Designing a minibinder against the spore protease YyaC

The target is the spore protease YyaC from Eubacterium, possibly a single domain of it.

Target sequence: MPLLCKKEYLYVNSNEPEKRFLEKLSNMILETFDGEKTVVFLCIGTDRATGDALGPLVGSYLLKNGLENVYGTVDEPVHAENLRYYIEFINKKYENSFIIAVDASLGKSEQIGGINIWKGPLHPGSGVAKVLGSVGDISITGVVNKMTINPMFQLQNTRLSLVINMAEVIGKAICRTVIY

Starting binder sequence: MSNAELIRKYGADPDDERLQKVANAMRFFHKQSPVLKEQGIEMLREILRAQGLTEEQIDAFIREFLQ

Co-folded model of the target and the binder:
């Protein structure tokens, strides 16, 4: 297997996280974007647990900063119960879509605050990626808490300040790639 | 001039998928993303160099591509 599947986390508390994530995002787009497609952001999660709010916070930030084709916000979340509807809606609305998916995940304690990005869809079973299926041409996740036998408890007890900091890094990088 | 036409003009392979993807992404995300532009230029140089273009040819390609 090529090393392209190797995960390298960018930690939100590291040096220049916004600049470094912008560089990773830009490089990923250059390696992945394949022509005349509408860029669509699919930000997955809900505000029902702080640890599940990463996607919605990113989505709300993108809309507030003038991006279009954003699905999943705090007010109108995209989650497991309606994800299929949004995927079908996106496929009907856009002849060709390039989906950048954003979601929270759980991981090892040393990975908390780590932002990951890869070419390809969200992986089933990567933390909070419940019955989401395969979606995304580029996927972004943030590790919001440690994985345990009780993942819902971990999501409920995740510090909101961490999630907000990660959402800010991700949202700012996206805006600087696709807006003024 | 299309990306394929420019690539062909300088003797590079217009059917190279990586070259096409990088050039297309740069045109789509152009002026609003200086980081993407800078990284894209580096990638274009790397690809063109691997295809045997000289540094002078690469410089000329980049100059015309960015017009």
């Amino acid at each position: 297997m090529p090393l392209l599947c190797k995960k390298e986390y960018l930690y939100v508390n590291s040096n220049e996280p916004e600049k470094r994530f912008l560089e990773k995002l830009s490089n990923m787009i250059l390696e992945t974007f394949d022509g005349e497609k509408t860029v669509v952001f699919l930000c997955i999660g809900t505000d029902r647990a702080t640890g599940d709010a990463l996607g919605p916070l990113v989505g709300s930030y993108l809309l507030k900063n003038g991006l279009e084709n954003v699905y999943g916000t705090v007010d109108e979340p995209v989650h497991a119960e309606n994800l299929r509807y949004y995927i079908e809606f996106i496929n009907k609305k856009y002849e060709n879509s390039f989906i950048i998916a954003v979601d929270a995940s759980l991981g090892k304690s040393e990975q908390i605050g780590g932002i990951n990005i890869w070419k390809g869809p969200l992986h089933p079973g990567s933390g909070v990626a419940k019955v989401l299926g395969s979606v995304g041409d580029i996927s972004i996740t943030g590790v919001v808490n440690k994985m345990t036998i009780n993942p819902m408890f971990q999501l409920q007890n995740t510090r909101l300040s961490l999630v907000i900091n990660m959402a800010e890094v991700i949202g700012k990088a996206i805006c600087r790639t696709v807006i003024y | 001039m299309s990306n394929a036409e420019l690539i062909r003009k300088y003797g590079a392979d217009p059917d190279d998928e990586r070259l096409q993807k990088v050039a297309n992404a740069m045109r789509f995300f152009h002026k609003q993303s200086p980081v993407l532009k800078e990284q894209g230029i580096e990638m274009l140089r790397e690809i063109l160099r691997a295809q045997g273009l000289t540094e002078e040819q690469i410089d000329a390609f980049i100059r015309e591509f960015l017009q």

Every structure and every change in binding described here is a computer prediction, not a laboratory observation.

What happens with tryptophan in place of Ala25 and phenylalanine in place of Gly40, in the binder's second and third helices? The starting design has no reliable placement on the target, so neither old residue has known contacts.

Result: The mutant ranks worse. It has no reliable placement either, leaving no contacts to explain the drop.

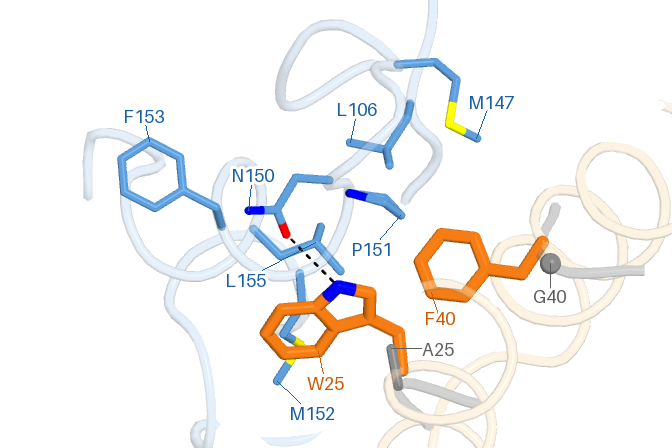
Tryptophan in place of Ala25 and phenylalanine in place of Gly40 near target Met152 and Phe153, with the old binder laid onto the new pose, old side chains gray, new ones orange and target residues blue. Only one of the repeated predictions is pictured each time, with dashes for its possible hydrogen bonds; the text goes by what most predictions agree on, which may be fewer bonds.

What about threonine in place of Ser33, in a binder loop, with proline in place of Val35 and valine in place of Gly40 in the following helix? Again, the old residues have no known partners.

Result: This ranks lower than the start, and its position remains uncertain. Proline can disturb a helix, but nothing singles it out here.

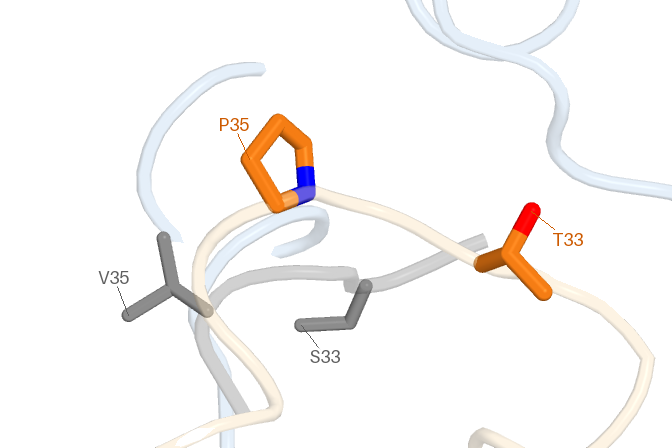
Threonine in place of Ser33 and proline in place of Val35, with the old binder laid onto the new pose and no target residue near enough to draw.

Suppose the starting binder takes histidine in place of Asn24, in the second helix, and arginine in place of Gln39, in the third. Neither amide has an established contact, so which way does it go?

Result: The mutant ranks far better and becomes the best design so far, with a well-defined pose. His24 rests against the target's Asp34 and Gly35 and hydrogen bonds to the Gly35 backbone. Arg39 lies along target Ser26 and Leu30, hydrogen bonds to Asn27 and forms a salt bridge with Glu23. Polar anchors on separate helices may fix the binder's orientation, though the credit cannot be divided.

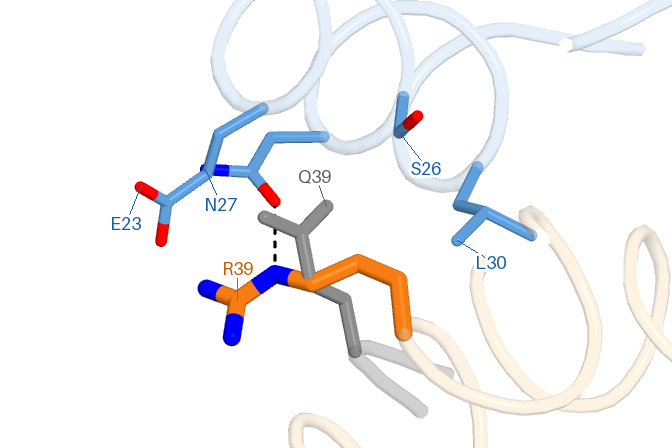
Arginine in place of Gln39, with target Glu23, Ser26, Asn27 and Leu30.

How does that design take methionine in place of Arg18 and tyrosine in place of Leu36? Arg18, in the second helix, pairs with the target's Glu31, while Leu36, in the third, sits against target Ser26, Leu30 and Thr177.

Result: It ranks far worse, and the pose becomes unreliable. Methionine cannot form a salt bridge, and tyrosine may be too bulky for the leucine's niche. Either could be responsible.

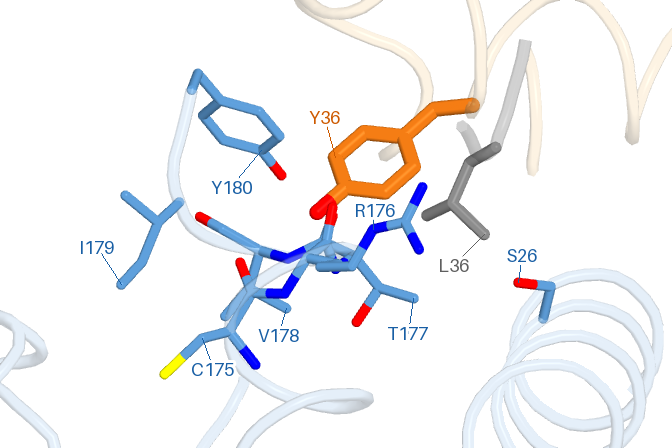
Tyrosine in place of Leu36 near target Ser26 and Thr177, with the mutant laid onto the earlier design's pose.

What follows from asparagine in place of Phe28 and glutamine in place of Arg39? The binder's Phe28, in the second helix, leans on target Phe33, and Arg39 reaches Glu23, Ser26, Asn27 and Leu30.

Result: The mutant ranks lower. Asn28 only grazes target Glu36. Gln39 keeps the Asn27 hydrogen bond and the packing but loses the salt bridge. Elsewhere, binder His24 loses its bond to Gly35 and Met26 its packing on Leu30. The missing charge and aromatic ring may both contribute.

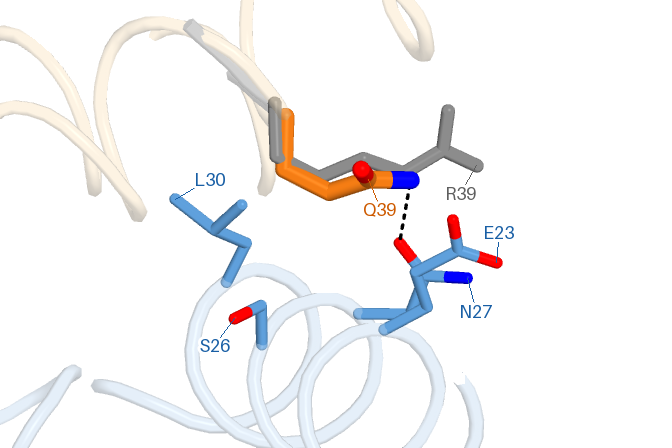
Glutamine in place of Arg39, with target Glu23, Ser26, Asn27 and Leu30.

Now consider lysine in place of Ala25 and tryptophan in place of Phe28. The old residues rest on the target's Leu30 and Phe33, respectively. What do larger side chains do here?

Result: They give a design that ranks far lower and has no dependable pose. Lysine brings a charge toward a hydrophobic patch, and tryptophan may crowd its neighbors, but the effects cannot be separated.

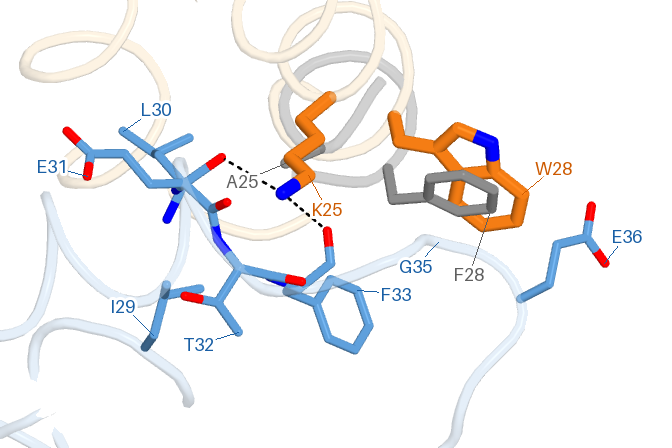
Lysine in place of Ala25 and tryptophan in place of Phe28, near target Leu30, Phe33 and Glu36.

And glutamate in place of Ala25, together with glutamine in place of Arg39? Both old residues touch target Leu30, and the arginine also supplies the bridge to Glu23.

Result: This mutant ranks far worse, with its placement uncertain. An earlier mutant with Gln39 kept its pose, so suspicion falls on Glu25, which would put an acid beside Leu30 and near the target's acidic loop.

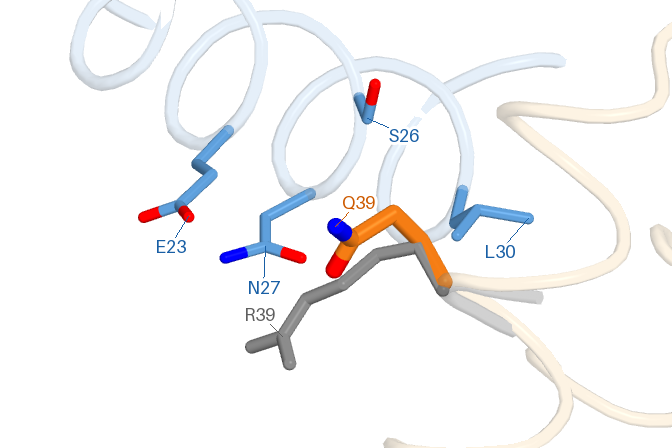
Glutamine in place of Arg39, shown with target Glu23, Ser26, Asn27 and Leu30.

What do you expect from histidine in place of Phe28 and leucine in place of Gln32? Phe28 contacts the target's Phe33, and Gln32, in the binder's loop, lies against the target's terminal Tyr180.

Result: The pair ranks better, and both swaps join the best design so far. His28 packs against target Glu36 and hydrogen bonds to it, while Leu32 merely brushes Tyr180. Binder Phe29 gains contact with target Val39 and Val178, although Met26 loosens from Leu30. A ring that can also hydrogen bond plausibly suits this acidic edge, but the leucine may contribute too.

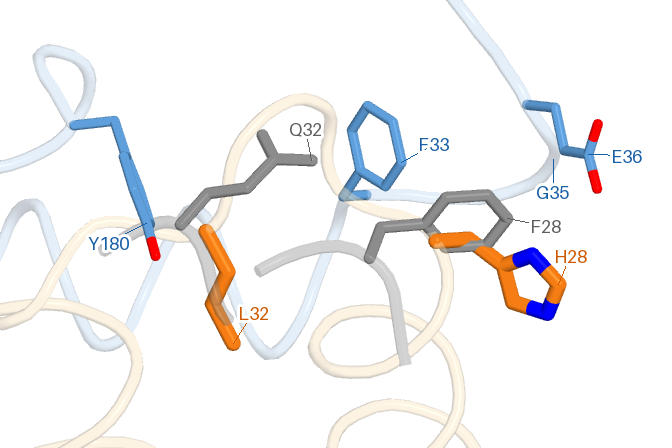
Histidine in place of Phe28 and leucine in place of Gln32, with target Phe33, Glu36 and Tyr180.

How about tyrosine in place of Phe29 and valine in place of Leu32? Phe29, in the second helix, nestles among the target's Ile29, Phe33, Val39 and Val178, whereas Leu32 just reaches Tyr180.

Result: The design ranks far lower. Tyr29 keeps only Phe33, and Val32 still skims Tyr180. Binder Arg39 gains packing on Glu23, but His24 loses its bond to Gly35. The hydroxyl probably fits poorly in this hydrophobic cluster, though the valine is not tested alone.

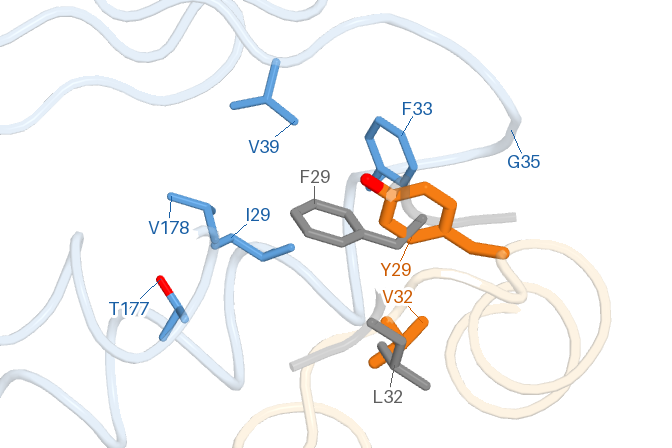
Tyrosine in place of Phe29 and valine in place of Leu32, with target Ile29, Phe33, Val39 and Val178.

What if the binder has leucine in place of His24, leucine in place of Lys31 and glutamine in place of Leu36? His24 holds the target's Asp34 and Gly35, Lys31 at the end of the second helix touches Tyr180, and Leu36 meets Ser26, Ile29, Leu30 and Thr177.

Result: It ranks far worse, and no clear pose survives. Leucine cannot make the histidine's hydrogen bond, and glutamine brings a polar group into a largely hydrophobic site, so several causes are plausible.

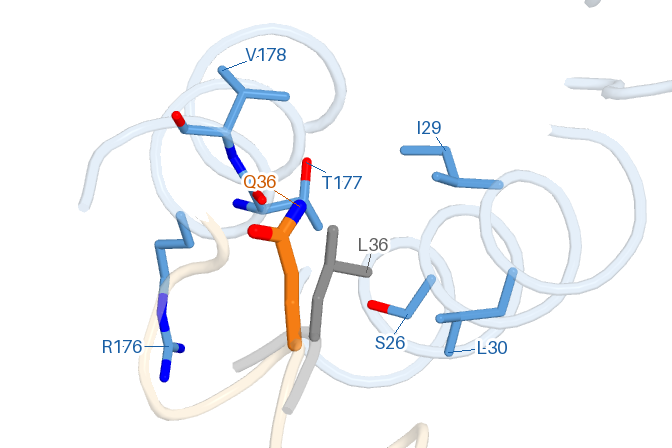
Glutamine in place of Leu36 near target Ser26, Ile29, Leu30 and Thr177, with the mutant laid onto the earlier design's pose.

Take glycine in place of Ala25 and phenylalanine in place of Met26. Ala25 sits against target Leu30, which Met26 touches only lightly. How does shrinking one neighbor and enlarging the other work out?

Result: The combination ranks far lower. Gly25 just grazes target Phe33, Phe26 finds no lasting partner, and binder Phe29 loses Val178. Glycine removes a packing methyl group and tends to loosen helices, which may explain part of the drop.

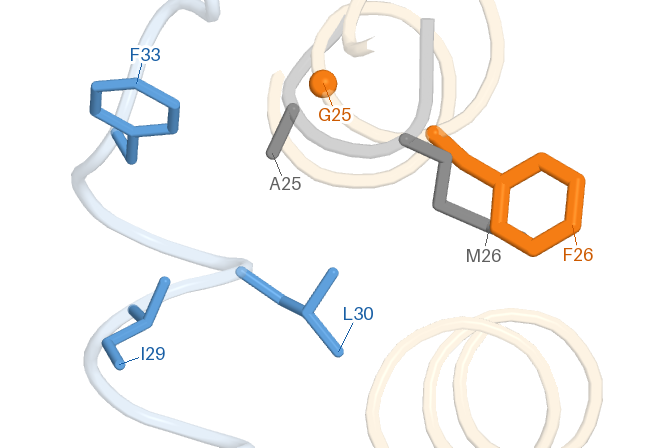
Glycine in place of Ala25 and phenylalanine in place of Met26, with target Ile29, Leu30 and Phe33.

What comes of leucine in place of Phe29 and arginine in place of Ser33? Phe29 occupies the hydrophobic cluster, and the binder's Ser33 hydrogen bonds to the backbone of target Arg176 and Thr177.

Result: The mutant ranks far worse. Leu29 retains only target Phe33. Arg33 bonds to the Cys175 backbone instead and lies along Arg176, Thr177 and Ile179. These contacts seemingly cannot make up for an underfilled cluster, the lost serine bonds, or both.

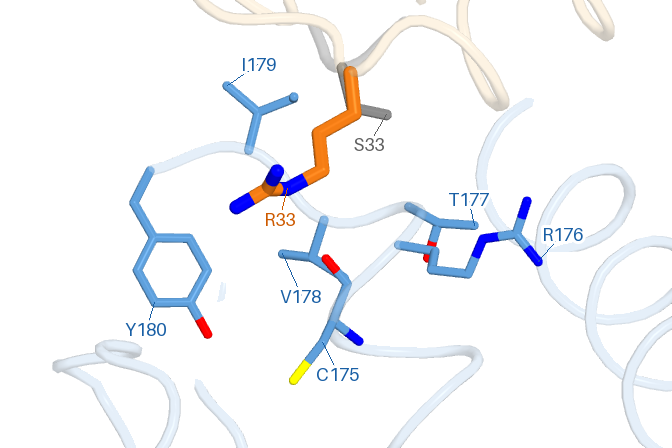
Arginine in place of Ser33, with target Cys175, Arg176, Thr177 and Ile179.

Next come methionine in place of Ile7, arginine in place of Gln20 and leucine in place of Phe65, in the binder's first, second and fourth helices. None of the old residues keeps contact with the target. What would you predict?

Result: This ranks higher, and all three swaps carry into the best design so far. The new residues make no lasting target contact either, yet the interface shifts. Binder His28 gains packing on Gly35, and Lys31 bonds to the Gly35 backbone and meets Ile179. His24 loses its Gly35 bond, and Phe29 loses target Ile29 and Phe33. The effect is presumably indirect, and the contacts do not explain it.

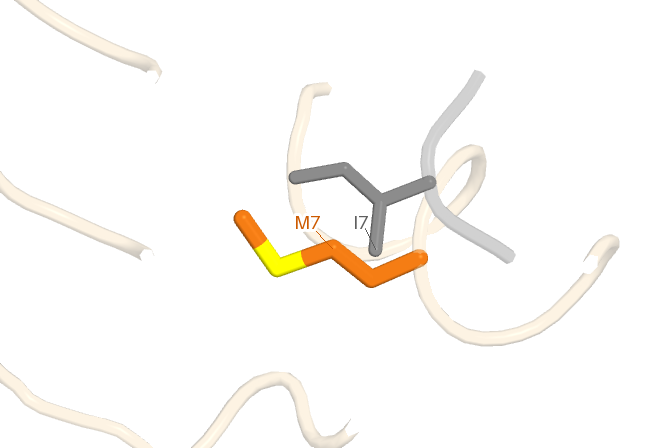
Methionine in place of Ile7, with no target residue near enough to draw.

How does the third helix respond to tyrosine in place of Gly40 and arginine in place of Met43? Gly40 lightly touches target Leu30, and Met43 spreads over Asn27, Leu30 and Glu31.

Result: The design ranks far lower and loses its defined pose. Tyrosine may not fit where the helices approach closely, and arginine, despite nearby Glu31, may cover Leu30 less well than methionine.

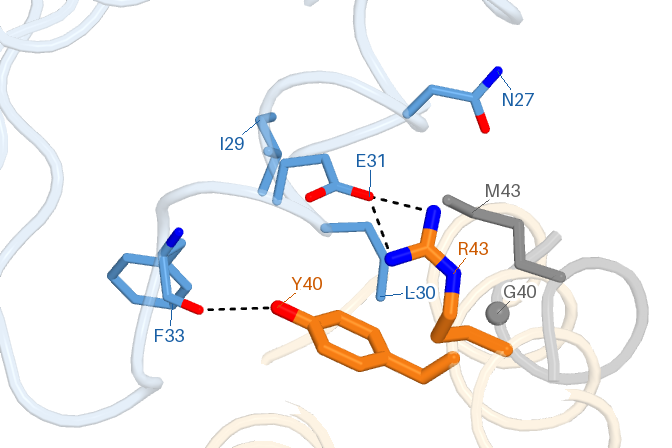
Arginine in place of Met43 and tyrosine in place of Gly40, with target Asn27, Leu30 and Glu31.

What about glutamine in place of Val22 and methionine in place of Ala25? In the second helix, Val22 brushes target Leu30 and Glu31, while Ala25 rests on Leu30.

Result: This mutant ranks far worse, even though Gln22 bonds to the Leu30 backbone and binder Lys21 leaves the like-charged target Lys119 and bonds to the Phe33 backbone. Met25 only skims target Phe33, Asp34 and Gly35, and binder His28 and Lys31 lose their hold on Gly35. The larger side chains may displace the helix.

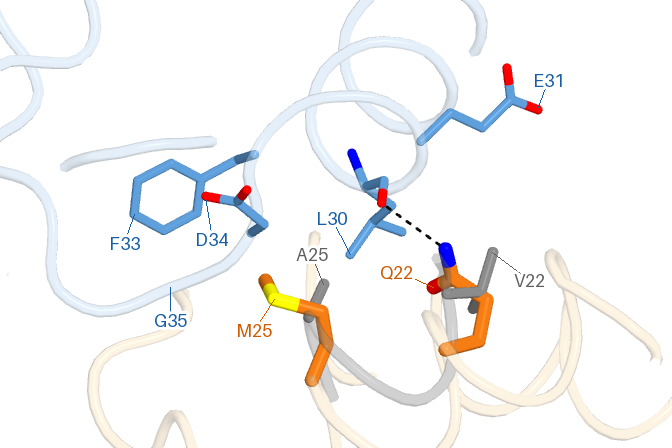
Methionine in place of Ala25 and glutamine in place of Val22, with target Leu30, Phe33, Asp34 and Gly35.

And glycine in place of Arg18 with alanine in place of Ser33? Arg18 bridges to target Glu31. Ser33 now packs against Thr177 and Val178 and hydrogen bonds to the backbone of Arg176 and Val178.

Result: It ranks far lower. Gly18 has no steady partner, and Ala33 touches Thr177 and Tyr180 without hydrogen bonding. Binder Val35 gains Thr177, but Lys31 loses its bonds to Gly35 and Tyr180, and Leu32 loses Ile179. Removing polar anchors on both sides of the site is the likely cause.

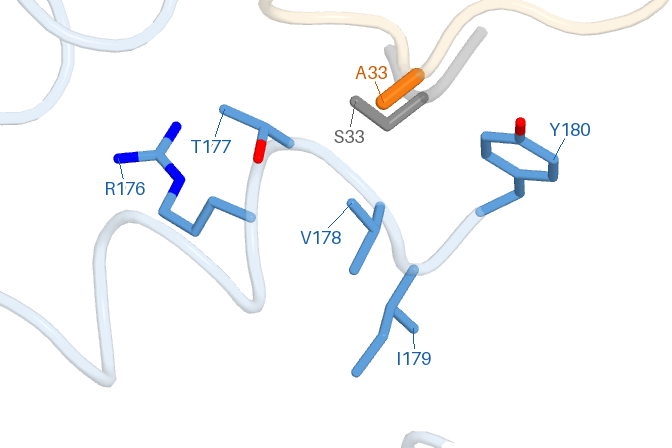
Alanine in place of Ser33, with target Arg176, Thr177, Val178 and Tyr180.

The best design overall carries Met7, Arg20, His24, His28, Leu32, Arg39 and Leu65. It ranks far better than the start, and its interface is confidently predicted.

Final binder sequence: MSNAELMRKYGADPDDERLRKVAHAMRHFHKLSPVLKERGIEMLREILRAQGLTEEQIDAFIRELLQ

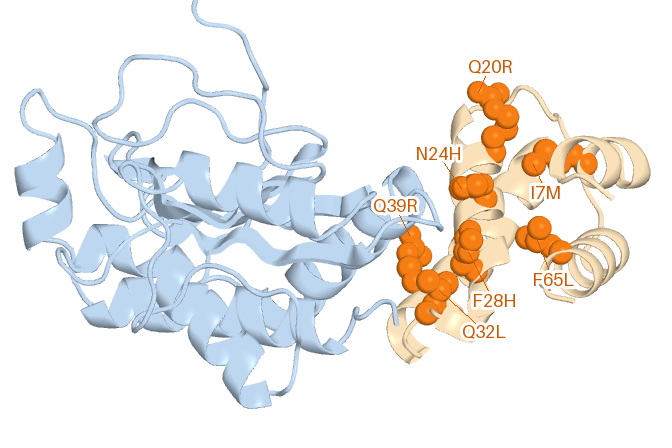
The whole final complex, with the target pale blue, the binder pale orange and side chains that differ from the start as orange spheres.

So what does this target want? Since swaps always come in groups, preferences at single positions are inferences. The predictions favor close, nonpolar packing around the target's Leu30, supplied by a small Ala25 and aliphatic Leu36 and Met43, with binder Val35 and Leu32 covering target Leu22 and Ile179. They also favor keeping Gly40 and Phe29, although the phenylalanine is not among the final design's main contacts.

Around that core, they favor polar anchors. Binder Arg18 pairs with Glu31, and Arg39 bonds to Asn27, though its earlier bridge to Glu23 is absent from the final model. His24 and His28 line the target's Asp34 and Gly35 loop. Lys31 and the small, hydrogen-bonding Ser33 grip the backbone of the target's tail, from Arg176 to Tyr180.

The predictions disfavor bulk, charge or glycine at binder position 25, larger residues at 40, tyrosine or leucine at 29, tyrosine or glutamine at 36, and the loss of Arg18 or Ser33.